# Designing a minibinder against a YbaB/EbfC protein

The target was a YbaB/EbfC DNA-binding family protein from *Saccharothrix espanaensis*.

Target sequence: MTTAANLGPVTDPQRPVLPSNLRRMAEDLRRRADRFGELQTRLDRTAATASSPDDAVHVTVDANGVPTAFRFAERFRELDVRAMADQVQATLRRAQARLRDQVTELAAETVGEDVAAEQFLASYRSRFPDPPAAETSTVQVLRFDPEDDDPPRGGSDGPRGMS

Starting binder: SKTIAEAAEDAKDAAKALIKAIKKFKKSGSDEDWEAVEDAFEEYKEKKADWLKVVRKSGDLKVIIKAEKILLKQLAKILKAIN

In silico complex, binder last:
């Protein structure tokens, strides 16, 4: 009768290494899975709502950016059909941008900085950019590109922190 | 490079092989069977890492969560075989 055939953690110095490695791996994975599971649970309940500047249109989107609700004030019917469509589309994009920001904050609160989370968030940034690109395209680029005082050219060879 | 499904199957097969090696060692207690456990564990670690790498590159939260839940079940089965 063998009653001591199990791999108890202290039966052999070499053997305790394997069970403790497995327990550590399982604990790390369980902790990580719990954080991602919490992210998914909160994401499933996440919705974002935006309104048009005149408050005539409200759009709500779910966690996938899909509209789930539209609400219109009486003054909305005073627009022509093209203006109606334009305002709804602009308000939808505003709601999607708010969703992106909420999801970014939610990921930081649950999983923190994690490579898998960063790839997930990059998808949201790609699908839901900020709406007013035309207004900011030229002027903002100039303001966002004030380089440091740059020597003419000769001083910047090598990787000057090409970060 | 492997697909997610291929990497998942490789990790599953490595987990089954590890469980079989553990059970054989529990019956024999031999050094040879312990070496087989260590070899199967290294193979499982490699296949698991390959799987998670492909899953992480997908950037899909539902895919990541599903893979991690499956991994937890695999680790639980392996730990049960040890006990």
């Amino acid at each position: 009768m063998t009653t001591a055939a199990n791999l108890g953690p202290v039966t052999d110095p070499q053997r305790p290494v394997l069970p403790s490695n497995l327990r550590r791996m399982a604990e790390d994975l369980r902790r990580r899975a719990d954080r991602f599971g919490e992210l998914q649970t909160r994401l499933d309940r996440t919705a974002a709502t935006a309104s048009s500047p005149d408050d005539a249109v409200h759009v709500t989107v779910d966690a996938n950016g899909v509209p789930t609700a539209f609400r219109f004030a009486e003054r909305f019917r005073e627009l022509d059909v093209r203006a109606m469509a334009d305002q709804v589309q602009a308000t939808l994009r505003r709601a999607q941008a708010r969703l992106r920001d909420q999801v970014t904050e939610l990921a930081a609160e649950t999983v923190g900085e994690d490579v898998a989370a960063e790839q997930f968030l990059a998808s949201y940034r790609s699908r839901f950019p900020d709406p007013p690109a035309a207004e900011t395209s030229t002027v903002q680029v100039l303001r966002f590109d004030p380089e440091d005082d740059d020597p003419p050219r000769g001083g910047s060879d090598g990787p000057r922190g090409m970060s | 490079s492997k697909t997610i499904a291929e990497a998942a199957e490789d990790a599953k097969d490595a987990a089954k092989a590890l469980i079989k090696a553990i059970k054989k060692f529990k019956k024999s207690g031999s050094d040879e069977d312990w070496e087989a456990v260590e070899d199967a564990f290294e193979e499982y670690k490699e296949k698991k890492a390959d799987w998670l790498k492909v899953v992480r590159k997908s950037g899909d939260l539902k895919v990541i969560i599903k893979a991690e839940k499956i991994l937890l079940k695999q680790l639980a089965k392996i730990l049960k075989a040890i006990n």

Every structure and outcome described here came from a model's predictions, not from experiment.

## Step 1

The binder received glutamate in place of Ile65, which had packed against target Phe36 and Gln40. With this substitution, predicted binding suffered, and the starting design remained the running best. The variant could not be placed reliably on the target, perhaps because a charge suited the aromatic surface poorly.

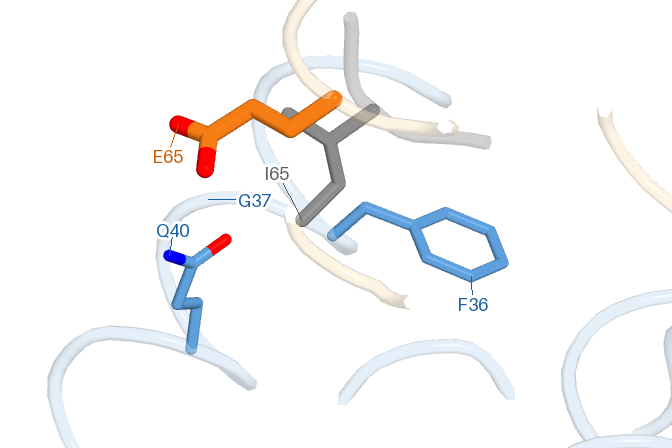
Glutamate in place of Ile65 near target Phe36, Gly37 and Gln40, with the old side chain gray, the new one orange and target residues blue. Dashes in these pictures mark polar contacts in a single prediction; the description keeps to bonds found in a majority of the models.

## Step 2

The binder took phenylalanine in place of Leu18, glutamine in place of Glu38 and tyrosine in place of Trp51. Only Glu38 had even grazed the target, at Gln14. Together they greatly strengthened predicted binding and were carried forward.

The binder's Phe18 packed against target Leu18 and Leu22, while the other two made no steady contact. The larger ring plausibly reached a hydrophobic patch that leucine had missed, although it was not tested alone.

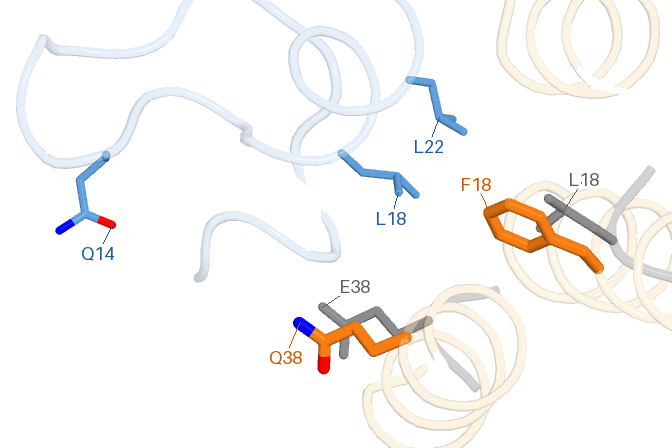
Phenylalanine in place of binder Leu18 and glutamine in place of Glu38, with target Gln14, Leu18 and Leu22.

## Step 3

Next came leucine in place of the binder's Phe25, tyrosine in place of Lys57 and phenylalanine in place of Leu79. Phe25 had lacked steady contact, Lys57 had brushed target Gln119, and Leu79 had covered target Leu22 and Arg23. The model suggested that this set severely hindered recognition, and it was dropped.

Leu25 reached target Leu7 and Tyr57 stayed peripheral, but Phe79 lost target Leu22. The ring may have fitted poorly where a branched aliphatic chain had sat.

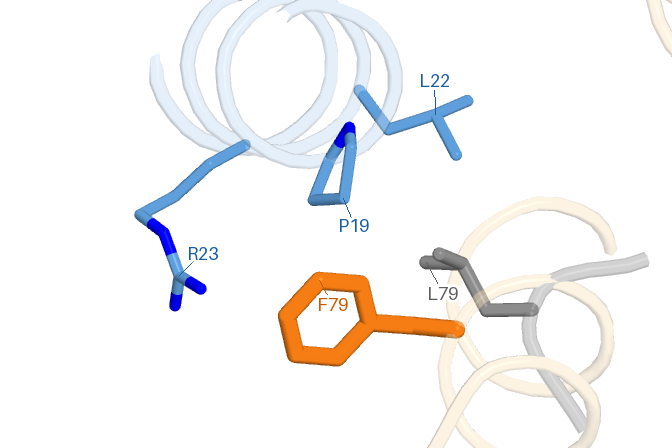
Phenylalanine in place of Leu79, with target Pro19, Leu22 and Arg23.

## Step 4

This step put lysine in place of the binder's Glu35, alanine in place of Leu72 and valine in place of Ile78. Glu35 had made no steady contact, Leu72 had rested on target Ala26, Leu29 and Arg30, and Ile78 on target Leu22. The variant was expected to bind more tightly and became the running best.

Lys35 made no steady contact either, and both smaller residues only skimmed the target. However, the binder's Lys48 gained target Leu29, and its Glu68 formed a salt bridge with target Arg32 and a hydrogen bond to the Ala33 backbone. Less bulk may have let the helices settle together better.

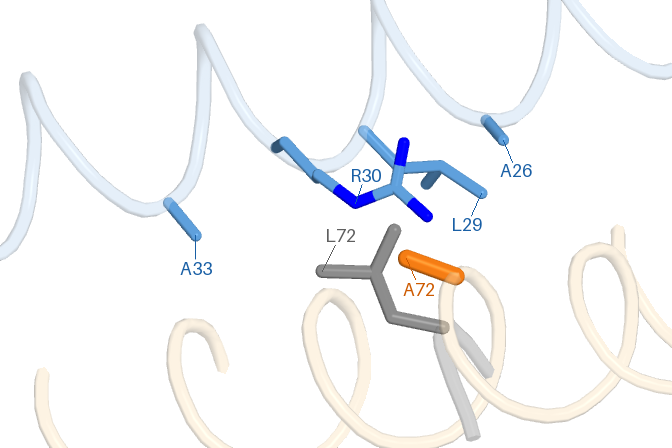
Alanine in place of Leu72, with target Ala26, Leu29, Arg30 and Ala33.

## Step 5

The binder's Phe41 had packed against target Leu18, Leu22 and Met25. Leucine in place of Phe41 gave a predicted affinity that was essentially conserved, and the running best stood. Leu41 only grazed the two target leucines, so the ring's contacts appeared dispensable.

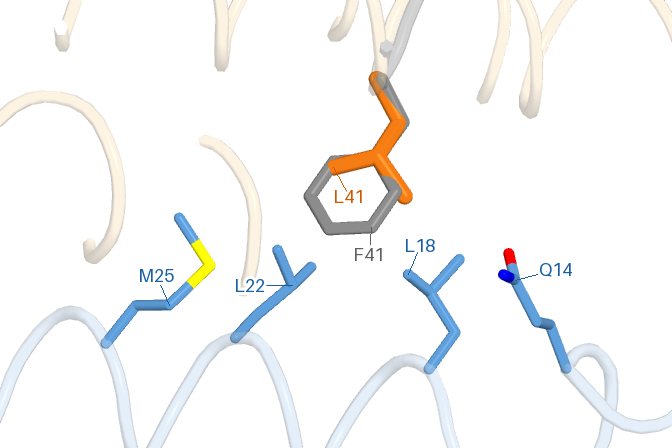
Leucine in place of Phe41, with target Gln14, Leu18, Leu22 and Met25.

## Step 6

Asparagine was tried in place of Asp60, a binder loop residue without steady target contact. Predicted binding was little affected, and the substitution was not kept. Asn60 also stayed clear of the target, which probably explained why the charge mattered little.

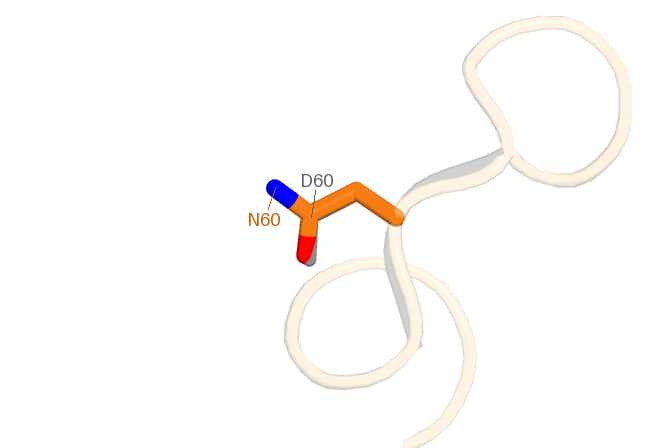
Asparagine in place of Asp60, with no target residue close enough to draw.

## Step 7

The binder received isoleucine in place of Lys26, valine in place of Phe41 and glycine in place of Arg56. Lys26 had lacked steady contact, Phe41 had covered target Leu18, Leu22 and Met25, and Arg56 had touched target Ala116 near the like-charged Arg32. The combination weakened predicted binding and was discarded.

Ile26 made no steady contact, Val41 retained only target Leu18, and Gly56 scarcely reached the target. Lost packing could have contributed, as could glycine's tendency to destabilize a helix.

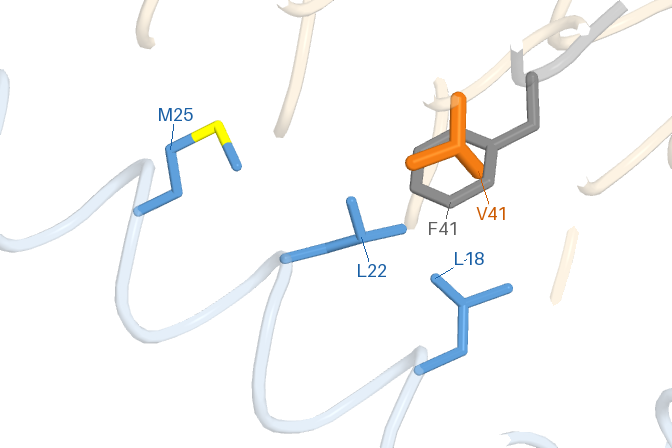
Valine in place of Phe41, with target Leu18, Leu22 and Met25.

## Step 8

Lysine went in place of the binder's Arg56, which had lain against target Ala116 and near Arg32. The model suggested little effect on recognition, so arginine stayed. Lysine preserved both the packing and the nearby like charges, consistent with a conservative exchange.

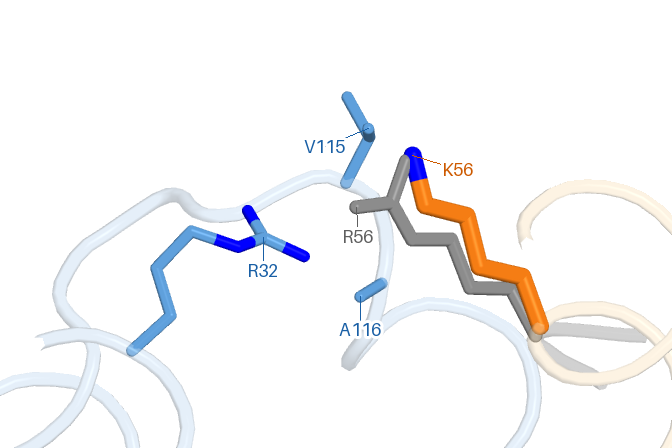
Lysine in place of Arg56, with target Arg32, Val115 and Ala116.

## Step 9

This variant had valine in place of the binder's Phe41, serine in place of Arg56 and tryptophan in place of Lys69. The old residues had touched, respectively, the target's Leu18, Leu22 and Met25 patch, its Ala116 and its Ala33. The variant was expected to bind about as tightly as the running best, which was retained.

Val41 again held only target Leu18, Ser56 kept Ala116, and Trp69 added Arg30 to Ala33. Valine alone therefore seemed an incomplete explanation for step 7, unless tryptophan compensated here.

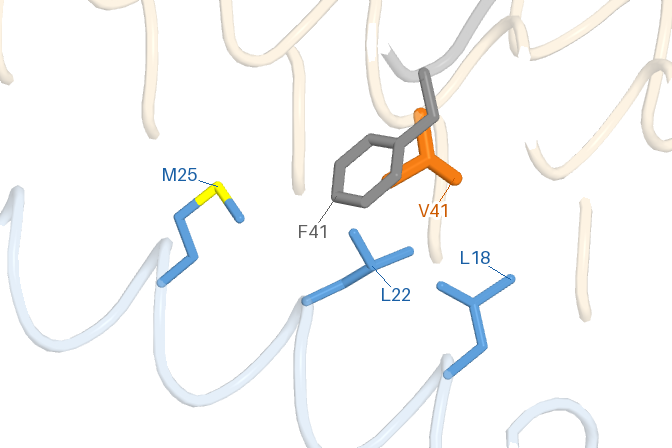
Valine in place of Phe41, beside target Leu18, Leu22 and Met25.

## Step 10

The binder took serine in place of Lys62, alanine in place of Leu75 and lysine in place of Leu79. Lys62 had touched target Gln40, Leu75 had covered target Met25 and Ala26, and Leu79 target Pro19, Leu22 and Arg23. Predicted affinity was badly compromised, and the set was dropped.

The binder shifted on the target. Ser62 only brushed Gln40, Ala75 kept just Ala26, and Lys79 had no steady partner. Stripping hydrophobic surface from adjacent turns of the third helix probably loosened its hold.

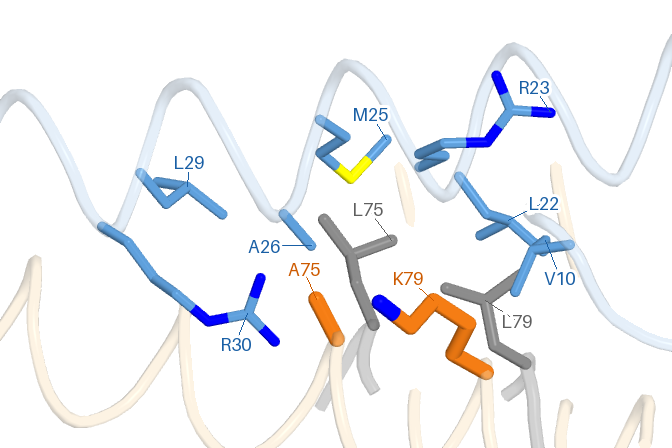
Lysine in place of Leu79 and alanine in place of Leu75, with target Leu22, Arg23, Met25, Ala26 and nearby residues.

## Step 11

Next came leucine in place of the binder's Trp34, phenylalanine in place of Lys48 and glutamine in place of Arg56. Trp34 had rested on target Leu18, Lys48 on target Met25 and Leu29, and Arg56 on target Ala116. Predicted binding suffered greatly, and none was kept.

Leu34 hardly touched the target, Phe48 exchanged target Met25 for Met1, and Gln56 added target Gln119. The binder moved, and its Leu61 lost target Phe36 and Leu39. That displacement may have been the cost, but no single substitution could be blamed.

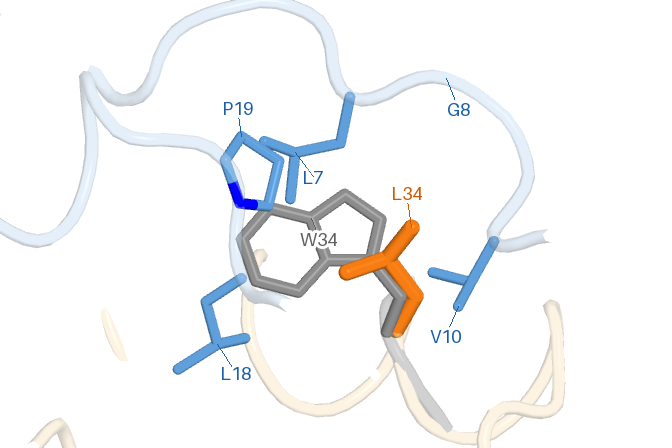
Leucine in place of Trp34, with the old binder laid onto the new pose, near target Leu7, Val10, Leu18 and Pro19.

## Step 12

Phenylalanine went in place of the binder's Glu68, which had packed against target Leu29, Arg32 and Ala33, with a salt bridge to Arg32 and a hydrogen bond to the Ala33 backbone. The substitution strengthened predicted binding and was carried forward.

Phe68 kept all three neighbors and added target Phe36, while the binder's Ile64 gained target Phe36 and Ala116. Burying a ring in this largely nonpolar site apparently outweighed the lost polar bonds.

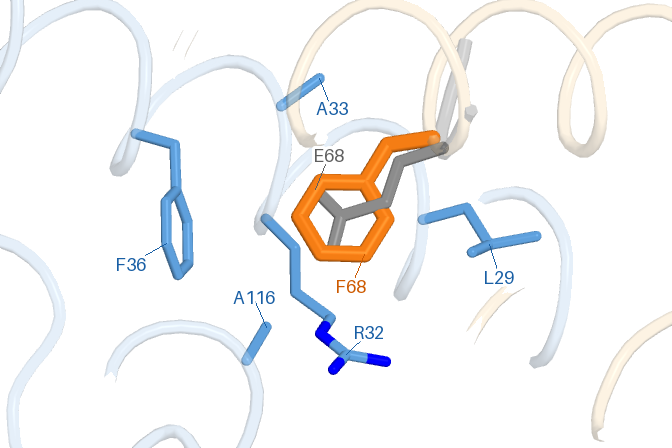
Phenylalanine in place of Glu68, with target Leu29, Arg32, Ala33, Phe36 and Ala116.

## Step 13

The binder received tyrosine in place of Gly59, valine in place of Ile64 and isoleucine in place of Leu79. Gly59 had skimmed target Gln119 and Phe120, Ile64 had touched target Phe36 and Ala116, and Leu79 target Pro19, Leu22 and Arg23. The model suggested much the same recognition, and the running best stood.

Tyr59 packed on target Gln119 and Ser123, while Val64 lost Ala116. Ile79 lost Pro19 but, unlike phenylalanine and lysine, kept Leu22, possibly the important contact there.

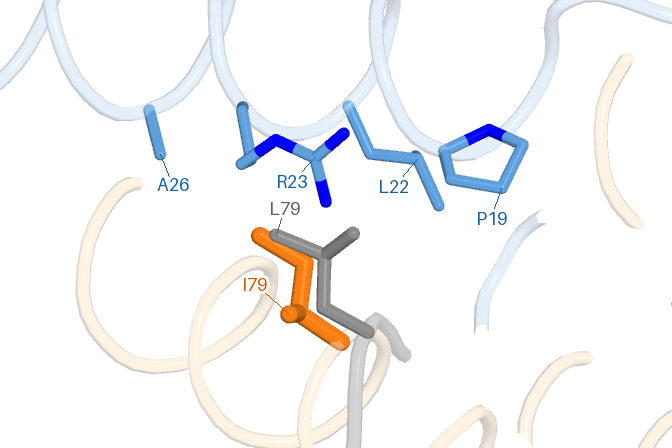
Isoleucine in place of Leu79, with target Pro19, Leu22, Arg23 and Ala26.

## Step 14

This step put methionine in place of the binder's Phe18, arginine in place of Phe25 and threonine in place of Ile64. These had contacted, respectively, target Leu22, target Leu7 and Arg15, and target Phe36 and Ala116. The variant was expected to bind about as tightly and was not adopted.

Met18 only grazed target Leu22, Arg25 sat near the like-charged Arg15, and Thr64 kept Phe36. The contacts did not explain this tolerance, which cautioned against crediting step 2 to Phe18 alone.

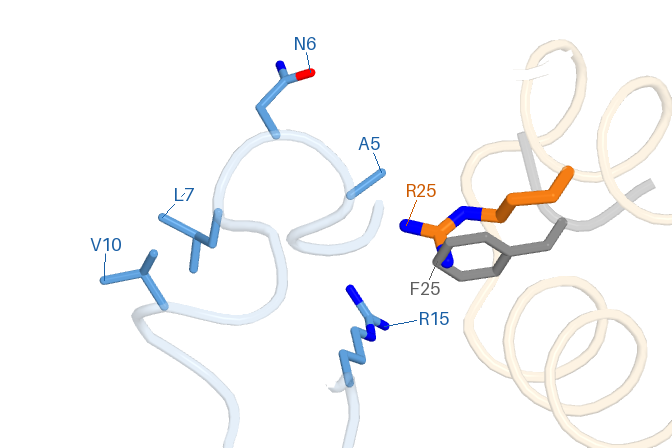
Arginine in place of Phe25, with target Leu7, Val10, Arg15 and nearby residues.

## Step 15

The binder took tryptophan in place of Arg56, leucine in place of Ile65 and leucine in place of Asn83. Arg56 had packed on target Val115 and Ala116, Ile65 on target Phe36 and Gly37, and Asn83 had brushed target Thr2. Predicted affinity was compromised, and the set was discarded.

Trp56 and Leu65 kept the old contacts, Leu65 took over target Ala33 from the binder's Lys69, and Leu83 lacked steady contact. These changes offered no clear explanation.

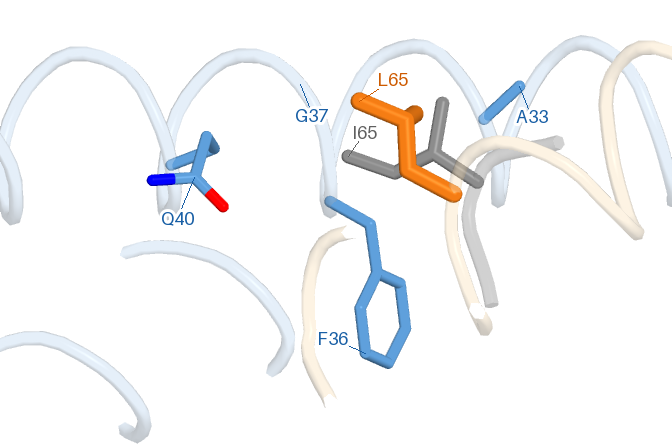
Leucine in place of Ile65, with target Ala33, Phe36, Gly37 and Gln40.

## Step 16

Leucine was tried alone in place of the binder's Trp34, which by then had packed on target Leu7, Arg15 and Leu18 and hydrogen-bonded to Asp12. Predicted binding was about the same, and tryptophan stayed. Leu34 made no steady contact, suggesting that this end of the interface contributed little.

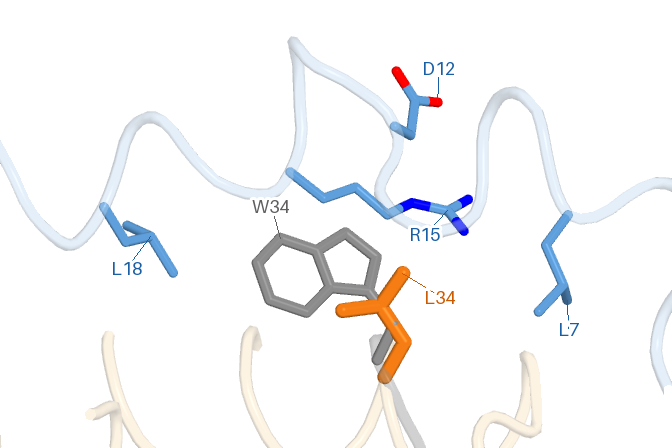
Leucine in place of Trp34, with target Leu7, Asp12, Arg15 and Leu18.

## Step 17

Next came methionine in place of the binder's Lys26, aspartate in place of Trp34 and isoleucine in place of Val37. Lys26 had lacked steady contact, Trp34 had made the contacts just described, and Val37 had grazed target Leu18. The set left predicted binding roughly as it was and was not kept.

Met26 and Ile37 only skimmed the target. Asp34 formed a salt bridge with target Arg15 but lay near Asp12, so attraction and repulsion may have offset each other.

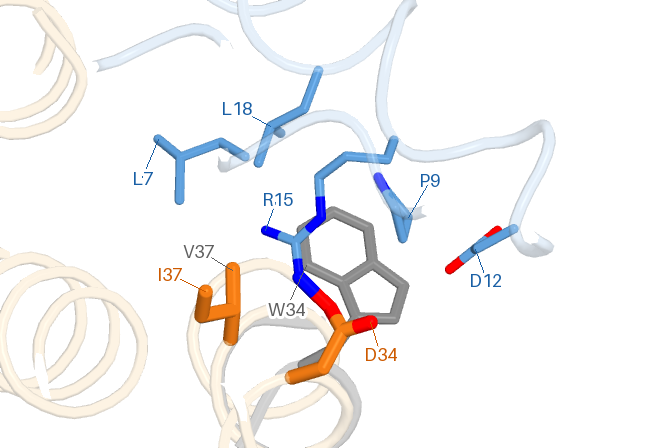
Aspartate in place of Trp34 and isoleucine in place of Val37, with target Leu7, Pro9, Asp12, Arg15 and Leu18.

## Step 18

The binder received leucine in place of Phe41, serine in place of Leu61 and histidine in place of Phe68. Phe41 had covered target Leu18, Leu22 and Met25; Leu61, target Phe36, Leu39, Gln40 and Phe120; and Phe68, target Leu29, Arg32, Ala33 and Phe36. The model suggested that recognition was severely hindered, and the variant was dropped.

Leu41 made only glancing contacts, Ser61 kept just target Phe120, and His68 hydrogen-bonded to target Arg32 but lost Leu29. Since Leu41 had been tolerated in step 5, the two polar replacements were the likelier cause.

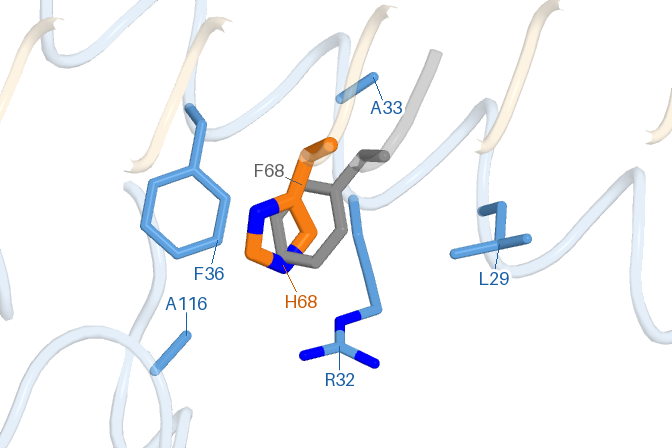
Histidine in place of Phe68, with target Leu29, Arg32, Ala33, Phe36 and Ala116.

## The resulting design

The overall best came from step 12 and combined the substitutions of steps 2, 4 and 12. It was predicted to bind far better than the starting design, with a confidently modelled interface.

Final binder: SKTIAEAAEDAKDAAKAFIKAIKKFKKSGSDEDWKAVQDAFEEYKEKKADYLKVVRKSGDLKVIIKAFKILAKQLAKVLKAIN

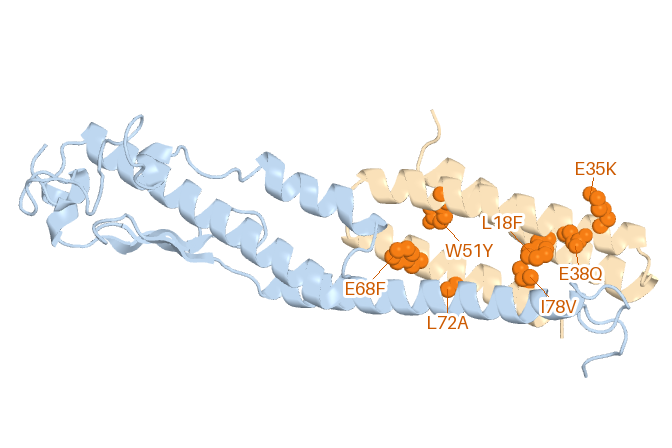
The final complex, with the target pale blue, the binder pale orange and side chains that differ from the start as orange spheres.

## What the target wanted

The predictions favored a hydrophobic stripe on the binder's third helix, laid along the target helix from Pro19 to Gln40. Around target Phe36, they favored the binder's Leu61 and Ile65 and, most clearly, phenylalanine at 68, even at the price of a salt bridge. Farther along, they favored Leu75 against target Met25 and Ala26, and leucine or isoleucine at 79 against target Leu22. Smaller residues at 72 and 78 accompanied an improvement, as did Phe18, though none was isolated.

Binder positions 25, 34, 41 and 64 each accepted some variation despite their contacts, and 56 accepted lysine or serine. The predictions argued against a negative charge at 65 and, from combined substitutions only, against polar residues at 61 and 68 together, alanine at 75, and lysine or phenylalanine at 79.